A patch of exposed β-strands poses a mixed chemical problem: a binder has to cover nonpolar side chains while offering partners to the polar groups it takes out of water. Here the patch, with an adjoining acidic loop, belonged to large ribosomal subunit protein uL18 from Spirochaetota, and the binder was a nanobody.

Target sequence: MDKKKEKLFRRKSKIRSKISGSAEKPRLTVYKSQRYIYAQIINDQDGKTICSAYTGELVSADEKKNTKSFKNIDYAVKLGKLIADKALKNNIQNIVFDRNGKIYHGRIKSLAEAARQNGLKF

Starting nanobody: EVQLLESGGGLVQAGDSLRLSCAASGRTSELYVVGWFRQAPGKEREFVAAIYWFFGNTYYADSVKGRFTISRDNAKNTVYLQMNSLKPEDTAIYYCAAVVGMGEVNVRREEYYDYWGQGTQVTVSS

In silico complex, binder last:
């Protein structure tokens, strides 16, 4: 039995359930797959995606053929700018940033700071 | 292009538990939301629960909060609905449904769901 994995899972789930977004102050959350970073701005009251983006939107079809993944710090910065632009087009300036229990550092920090630089308040 | 197959329905007594499964097949790489809806005899179909596939966040109808839990196994492309403390009013056909592609979605509204399973009957006797 891997007690370390069980404890991490419990802490991650507990933190995620406590951070909630509303229509007026939705939640910005991030998911990292093997190849991409995904961002979602969501109203948890209705389970409603207000807007979303991923790093694959930032690159051409040729670049997708030649590169294994699009999830480094440079792409995190670009994604932060993109999700902020989409939020502003949807009249969203105030958000709650959800780290999903991760340390505010590296790609997560770069994405969040780029979003803040591009007009989101949090 | 996505097929959904529900299983796990049946007849149980009030207070019992039951677990429904929804296996997704086809082009599942773009699954965004998987949800459960139910329709009791003579009633409109209603939202039960949903999960965002990648992000993992979950949402429930008020009538099932605290009793039902939705979860997923990404490796099996399967979503589960654990139904505890079942009541006769939970009797219904339970439908699995999916949203494909990121975008604007309200998980509680059935019109956002692109693909639907055939349903599985759950009957809770008193």
């Amino acid at each position: 039995m891997d007690k370390k994995k069980e404890k991490l899972f419990r802490r991650k789930s507990k933190i995620r359930s406590k951070i909630s977004g509303s229509a007026e102050k939705p939640r910005l959350t991030v998911y990292k797959s093997q190849r991409y970073i995904y961002a979602q701005i969501i109203n948890d009251q209705d389970g409603k995606t207000i807007c979303s983006a991923y790093t694959g939107e930032l690159v051409s079809a040729d670049e997708k053929k030649n590169t294994k993944s699009f999830k480094n710090i440079d792409y995190a910065v670009k994604l932060g700018k993109l999700i902020a632009d989409k939020a502003l087009k949807n009249n969203i300036q105030n958000i709650v940033f959800d780290r999903n229990g991760k340390i505010y550092h590296g790609r997560i920090k770069s994405l969040a700071e780029a979003a803040r630089q591009n007009g989101l308040k949090f | 292009e996505v097929q959904l197959l529900e299983s796990g329905g049946g007849l149980v007594q009030a207070g019992d538990s039951l677990r429904l499964s929804c296996a997704a097949s086809g082009r599942t790489s773009e699954l965004y939301v998987v949800g459960w809806f139910r329709q009791a005899p003579g009633k409109e179909r209603e939202f039960v629960a949903a999960i965002y596939w990648f992000f993992g966040n979950t949402y429930y109808a008020d009538s099932v909060k605290g009793r039902f839990t939705i979860s997923r196994d990404n490796a099996k492309n399967t979503v589960y609905l654990q139904m505890n403390s079942l009541k006769p009013e939970d009797t219904a056909i339970y439908y699995c449904a999916a949203v494909v592609g990121m975008g604007e979605v309200n998980v509680r509204r059935e019109e956002y769901y692109d693909y639907w399973g055939q349903g599985t009957q759950v009957t809770v006797s008193s």

Nothing was measured in a lab; structures and outcomes alike were computed. Each round began from the best design so far, called the parent, and all edits were to the binder. Numbering runs sequentially along each chain, not by an antibody scheme.

Round 1 tried Phe54→Asn + Phe55→Asp + Asn57→Arg + Tyr59→Phe in CDR2, and the modelled interaction got far weaker. In the parent, Phe54 rested on target Tyr31, Phe55 covered target Thr29, Val30, Tyr31, Tyr38, Ala39 and Gln40, and Tyr59 hydrogen-bonded to target Asp44. Binder Asn57 only grazed the surface. The variant could not be placed reliably. Burying a carboxylate and deleting a bonding hydroxyl were both plausible costs, but their effects could not be separated.

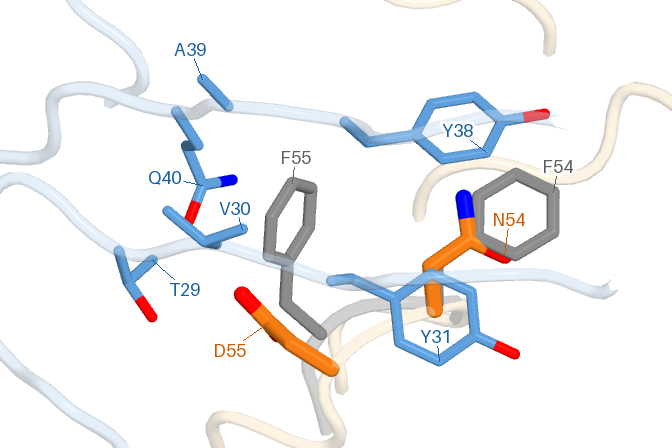
Phe55→Asp and Phe54→Asn laid onto the parent's pose near target Tyr31, Tyr38 and Gln40, with old side chains gray, new ones orange and target residues blue. Dashes in these pictures mark polar contacts in a single prediction; the description keeps to bonds found in a majority of the models.

With Tyr32→Glu + Phe55→Val, the round 2 variant was expected to be a much weaker binder. Tyr32, in the parent's CDR1, lay against target Thr49 and hydrogen-bonded to it and to target Gln40. No dependable complex emerged after the edits. Valine is nonpolar but probably too short to cover the same patch as phenylalanine, while glutamate put a charge in place of a ring. Either could have been responsible.

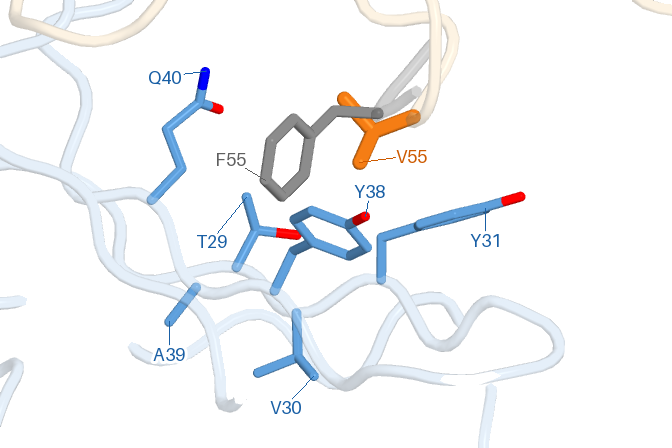
Phe55→Val on the parent's pose, with target Thr29, Tyr31, Tyr38 and Gln40.

In round 3, Phe54→Trp + Arg108→Val made the modelled interaction far weaker. Binder Phe54 had leaned on target Tyr31, whereas Arg108 in CDR3 had only brushed target Gln45 and Asp46. The variant's position on the target was uncertain. Crowding by the larger indole ring was one possible cause, and removing a positive charge near the acidic loop was another.

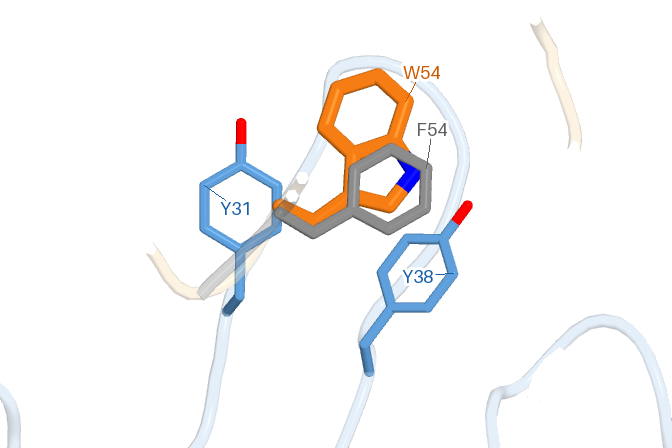
Phe54→Trp beside target Tyr31 and Tyr38.

Round 4 brought Phe55→Trp + Gly103→Ser, and this design was expected to be a weaker binder. Tryptophan touched the same target residues as phenylalanine had, and serine, like glycine, skimmed target Thr49 and Ser52. However, binder Tyr32 lost its hydrogen bond to target Gln40. The bulkier ring may have disturbed that neighbouring contact, although a role for serine could not be excluded.

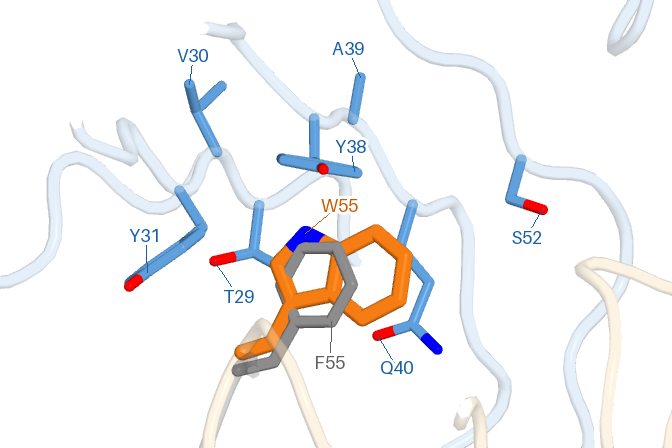
Phe55→Trp among target Thr29, Tyr31, Tyr38 and Gln40.

The modelled interaction got much weaker in round 5, which tested Tyr59→His alone. The parent's tyrosine lay across target Ile42, Asp44 and Gly47 while hydrogen-bonding to the aspartate. Histidine gave no trustworthy arrangement. It can also donate a hydrogen bond, but its shorter, more polar side chain presumably could not combine the same reach and packing.

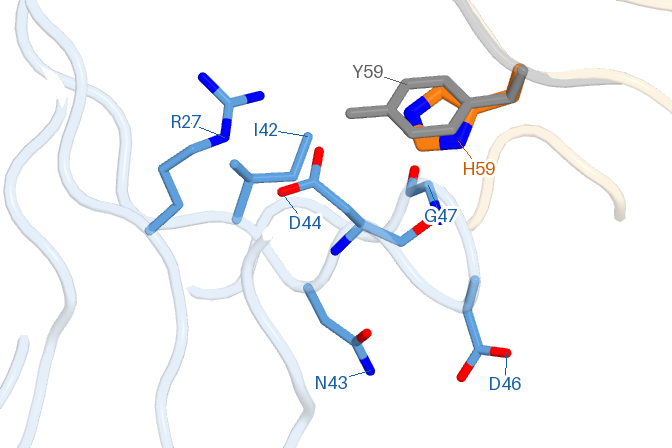
Tyr59→His superimposed on the parent's pose near target Ile42, Asp44 and Gly47.

Tyr52→Lys, in round 6, was expected to give a far weaker binder. This CDR2 tyrosine had sat against target Gln40 and Ile42, hydrogen-bonding to the backbone of target Gly47 and Thr49 and to the Thr49 side chain. The lysine variant found no convincing fit. A flexible, charged chain was probably a poor substitute for a rigid ring holding a hydroxyl among several partners.

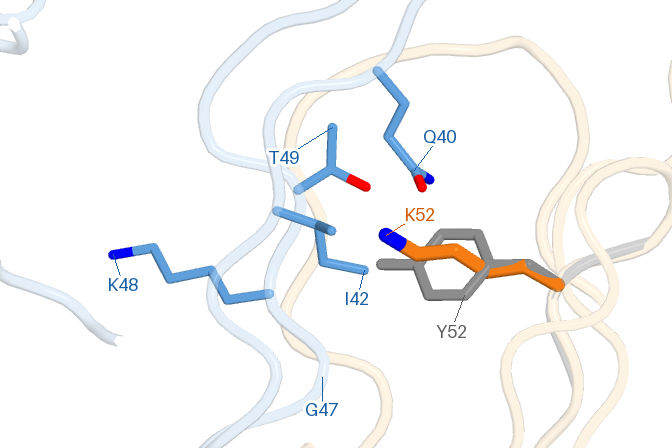
Tyr52→Lys on the parent's pose, with target Gln40, Ile42, Gly47 and Thr49.

Round 7 made Glu104→Ser + Val105→Gln in CDR3 and left the modelled interaction about the same. Binder position 105 kept its backbone-to-backbone hydrogen bond with target Thr49, a type of contact that many side chains can support. The new Ser104 only lightly met target Thr49 and Ile50. Binder Gly103 gained a backbone hydrogen bond to target Ser52 without evident benefit. The starting design remained the parent.

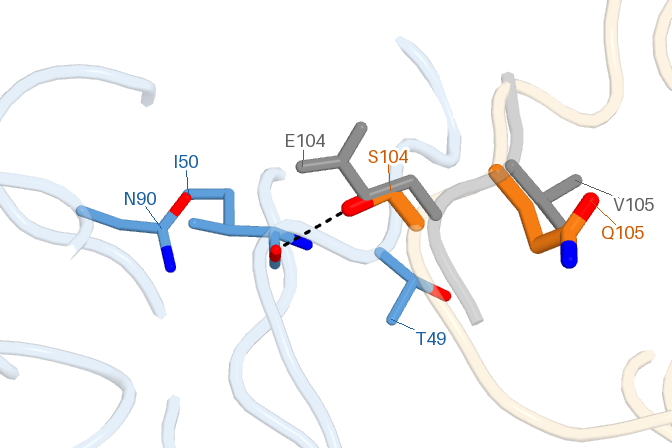
Val105→Gln and Glu104→Ser near target Thr49, Ile50 and Asn90.

In round 8, the Phe54→Ile variant was expected to be a stronger binder. Phenylalanine had packed only against target Tyr31, but isoleucine reached target Tyr38 too, while binder Phe55 gave up its contact with target Val30. A compact, branched side chain seemed to fit these tyrosines better than a flat ring did, showing that a smaller residue can engage more neighbours. This design became the parent.

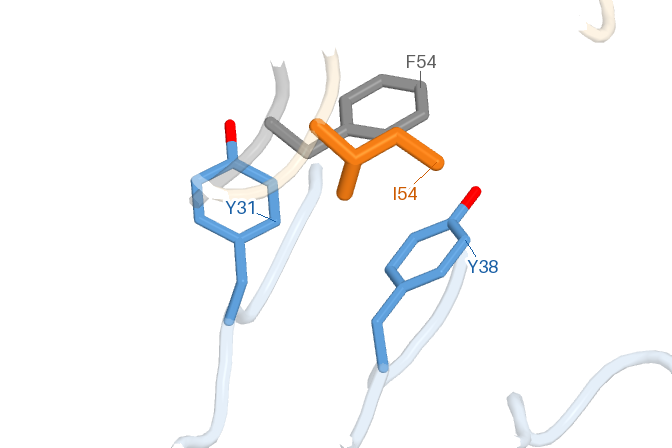
Phe54→Ile beside target Tyr31 and Tyr38.

Round 9 tested Tyr52→Leu, and the modelled interaction became far weaker. The parent's Tyr52 packed against target Ile42 and Thr49 and retained its hydrogen bonds to target Gly47 and Thr49. With leucine, the binding geometry was unresolved. Taken with the lysine result, this suggested that neither a hydrogen-bond donor nor nonpolar bulk was enough without tyrosine's shape.

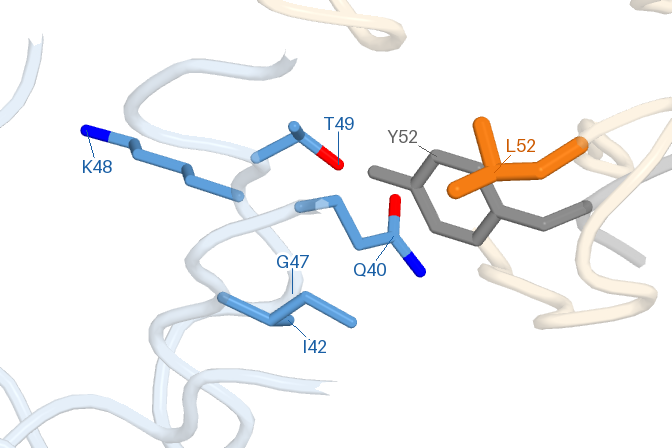
Tyr52→Leu near target Gln40, Ile42, Gly47 and Thr49.

Round 10 combined Tyr52→Gln + Ile54→Leu + Asn57→Leu + Tyr59→Asn into a design expected to be a much weaker binder. It had no reliable placement. Both tyrosines that had covered target Ile42 were replaced by shorter amides, which probably could not reach the same polar partners. Any effect of the leucines, one facing target Tyr31 and Tyr38 and the other at a marginal contact, was inseparable from that change.

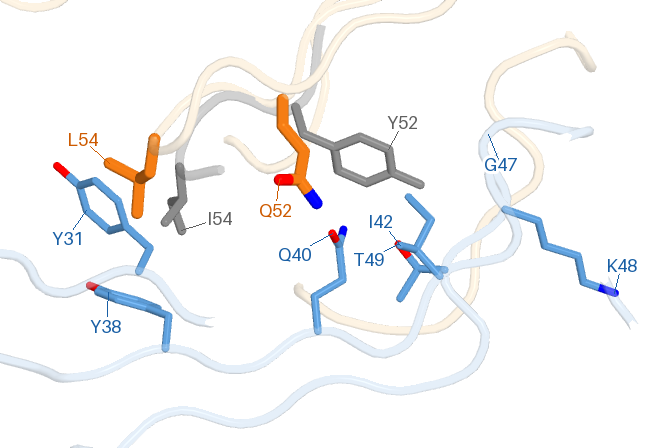
Tyr52→Gln and Ile54→Leu laid onto the parent's pose, with target Tyr31, Tyr38, Ile42 and Thr49.

After Glu104→Gln + Tyr112→Glu in round 11, the modelled interaction got stronger. In this parent, Glu104 had formed a salt bridge with target Lys48. Glutamine instead settled against target Ile50, hydrogen-bonding to its backbone and to target Asn90. Binder Arg108 also gained a hydrogen bond to the backbone of target Asp46. An amide can donate as well as accept hydrogen bonds, which may have outweighed the lost charge pair. Binder position 112 had no lasting target contact before or after, but an indirect contribution remained possible. Both edits were carried forward.

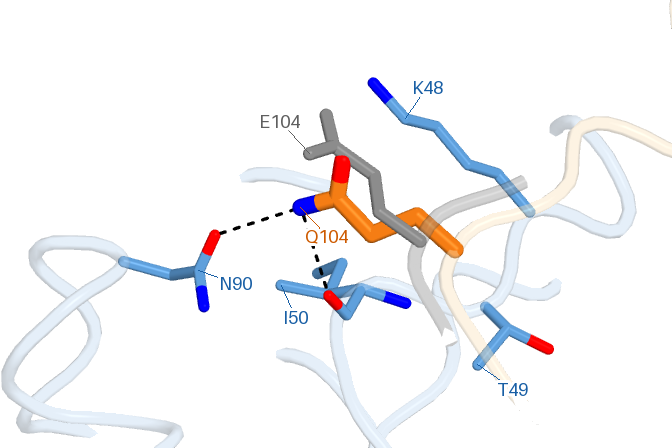
Glu104→Gln with target Lys48, Thr49, Ile50 and Asn90.

The round 12 design, Tyr52→Trp + Ile54→Val + Asn57→Asp + Val107→Pro, was expected to be a far weaker binder. The parent's Asn57 now hydrogen-bonded to target Gln40, and its Val107 paired backbone to backbone with target Gly47. No credible complex was obtained for the variant. Proline lacks a backbone NH and could have broken that pairing, while tryptophan lacks tyrosine's hydroxyl. The added charge and the shorter valine were further suspects.

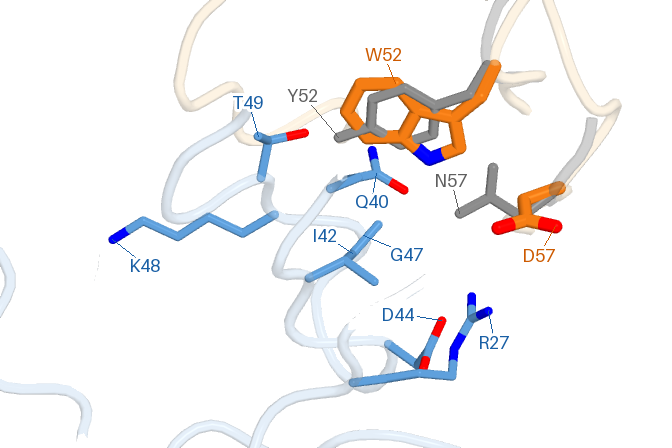
Tyr52→Trp and Asn57→Asp on the parent's pose near target Gln40, Ile42, Asp44 and Thr49.

Tyr59→Trp in round 13 made the modelled interaction much weaker. The tyrosine's packing on target Ile42, Asp44 and Gly47 gave way to an uncertain pose. Since both a smaller and a larger ring had fared badly, the site appeared to reward tyrosine's particular geometry, probably including its hydrogen bond to target Asp44.

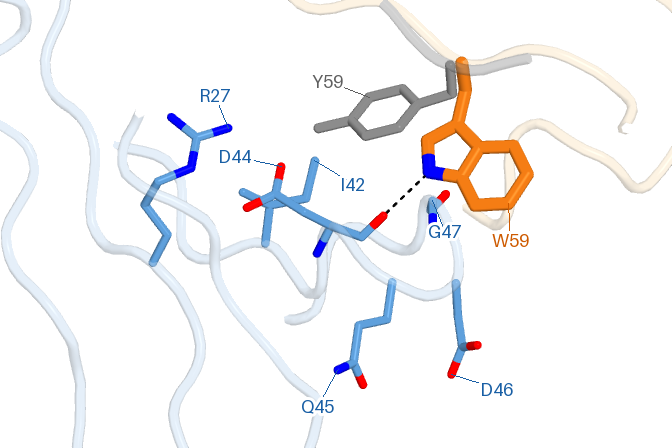
Tyr59→Trp beside target Ile42, Asp44 and Gly47.

Round 14 tried Thr28→Ser + Asp114→Ala, with the modelled interaction essentially unchanged. Neither the CDR1 position nor the CDR3 position touched the target persistently, before or after editing, so there was little contact to gain or lose. The parent was retained.

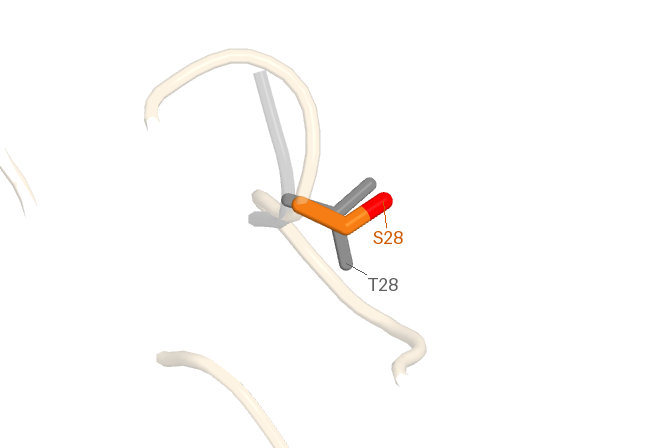
Thr28→Ser, with no target residue close enough to draw.

Asp114→Ala alone, in round 15, was expected to bind about as well as the parent. Alanine, like aspartate, made no steady contact, which suggested that this charge mattered little to the interface. The edit was not kept.

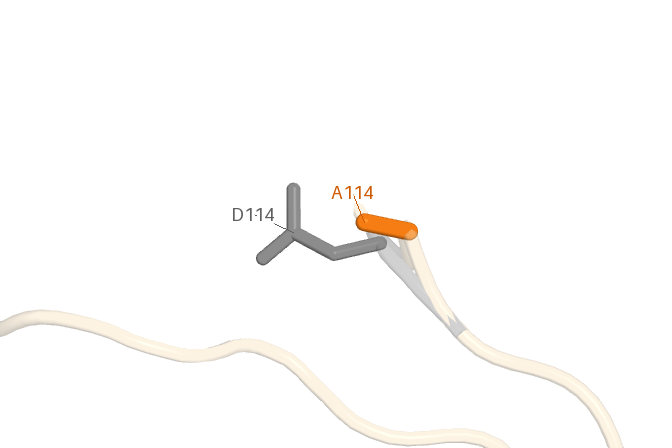
Asp114→Ala, with no target residue within drawing distance.

Round 16 introduced Thr28→Ser + Val34→Thr + Gly103→Ser + Glu110→Pro, and the design was expected to be a stronger binder. The contacts did not explain why. Binder positions 28, 34 and 110 had no sustained contact with the target, and Ser103 only skimmed target Thr49 and Ser52, where glycine had made a backbone hydrogen bond to the latter. Binder Tyr52 also lost its packing against target Thr49, and binder Arg108 its hydrogen bond to target Asp46. A change in loop shape or stiffness was conceivable, but no single edit could be credited. All four were kept.

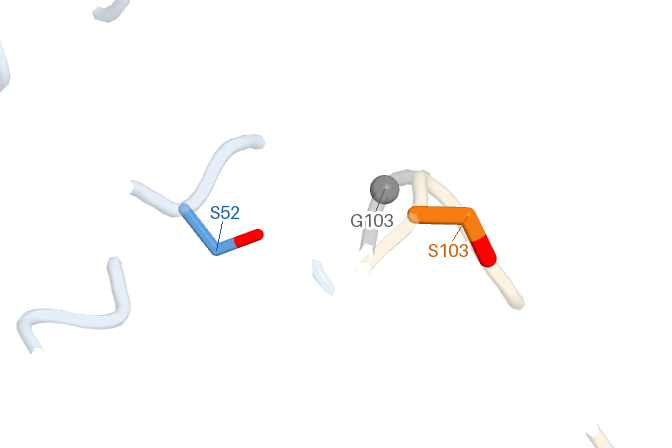
Gly103→Ser near target Ser52.

That design was the best overall and was expected to be a far stronger binder than the start, with a confidently predicted interface. It carried Thr28→Ser + Val34→Thr + Phe54→Ile + Gly103→Ser + Glu104→Gln + Glu110→Pro + Tyr112→Glu.

Final nanobody: EVQLLESGGGLVQAGDSLRLSCAASGRSSELYVTGWFRQAPGKEREFVAAIYWIFGNTYYADSVKGRFTISRDNAKNTVYLQMNSLKPEDTAIYYCAAVVGMSQVNVRRPEEYDYWGQGTQVTVSS

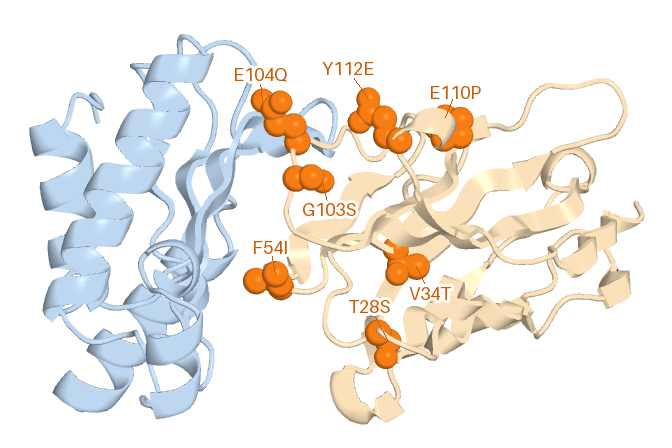
The whole final complex, with the target pale blue, the binder pale orange and side chains that differ from the start as orange spheres.

For this target, the predictions favored an interface centred on CDR2. Binder Tyr52 and Tyr59 each combined a ring against target Ile42 with hydrogen bonding, the former to target Gly47 and Thr49 and the latter to target Asp44. The patch around target Tyr31 and Tyr38 was best served by nonpolar side chains of matched size: isoleucine at binder position 54 and phenylalanine at 55. Binder Tyr32 and Asn57 supplied polar partners for target Gln40, though neither was edited alone.

In CDR3, the favored design paired the backbone of binder positions 105 and 107 with target Thr49 and Gly47, laid the untested binder Met102 against target Tyr38 and Ser52 to Tyr54, and offered a neutral amide, binder Gln104, to target Ile50 and Asn90. The predictions argued most directly against replacing binder Tyr52 or Tyr59, even with another ring in the case of Tyr59. On the less certain evidence of combined edits, they also discouraged a charged, small or oversized residue at binder position 55, a polar or bulky one at 54, a carboxylate at 32 and proline at 107.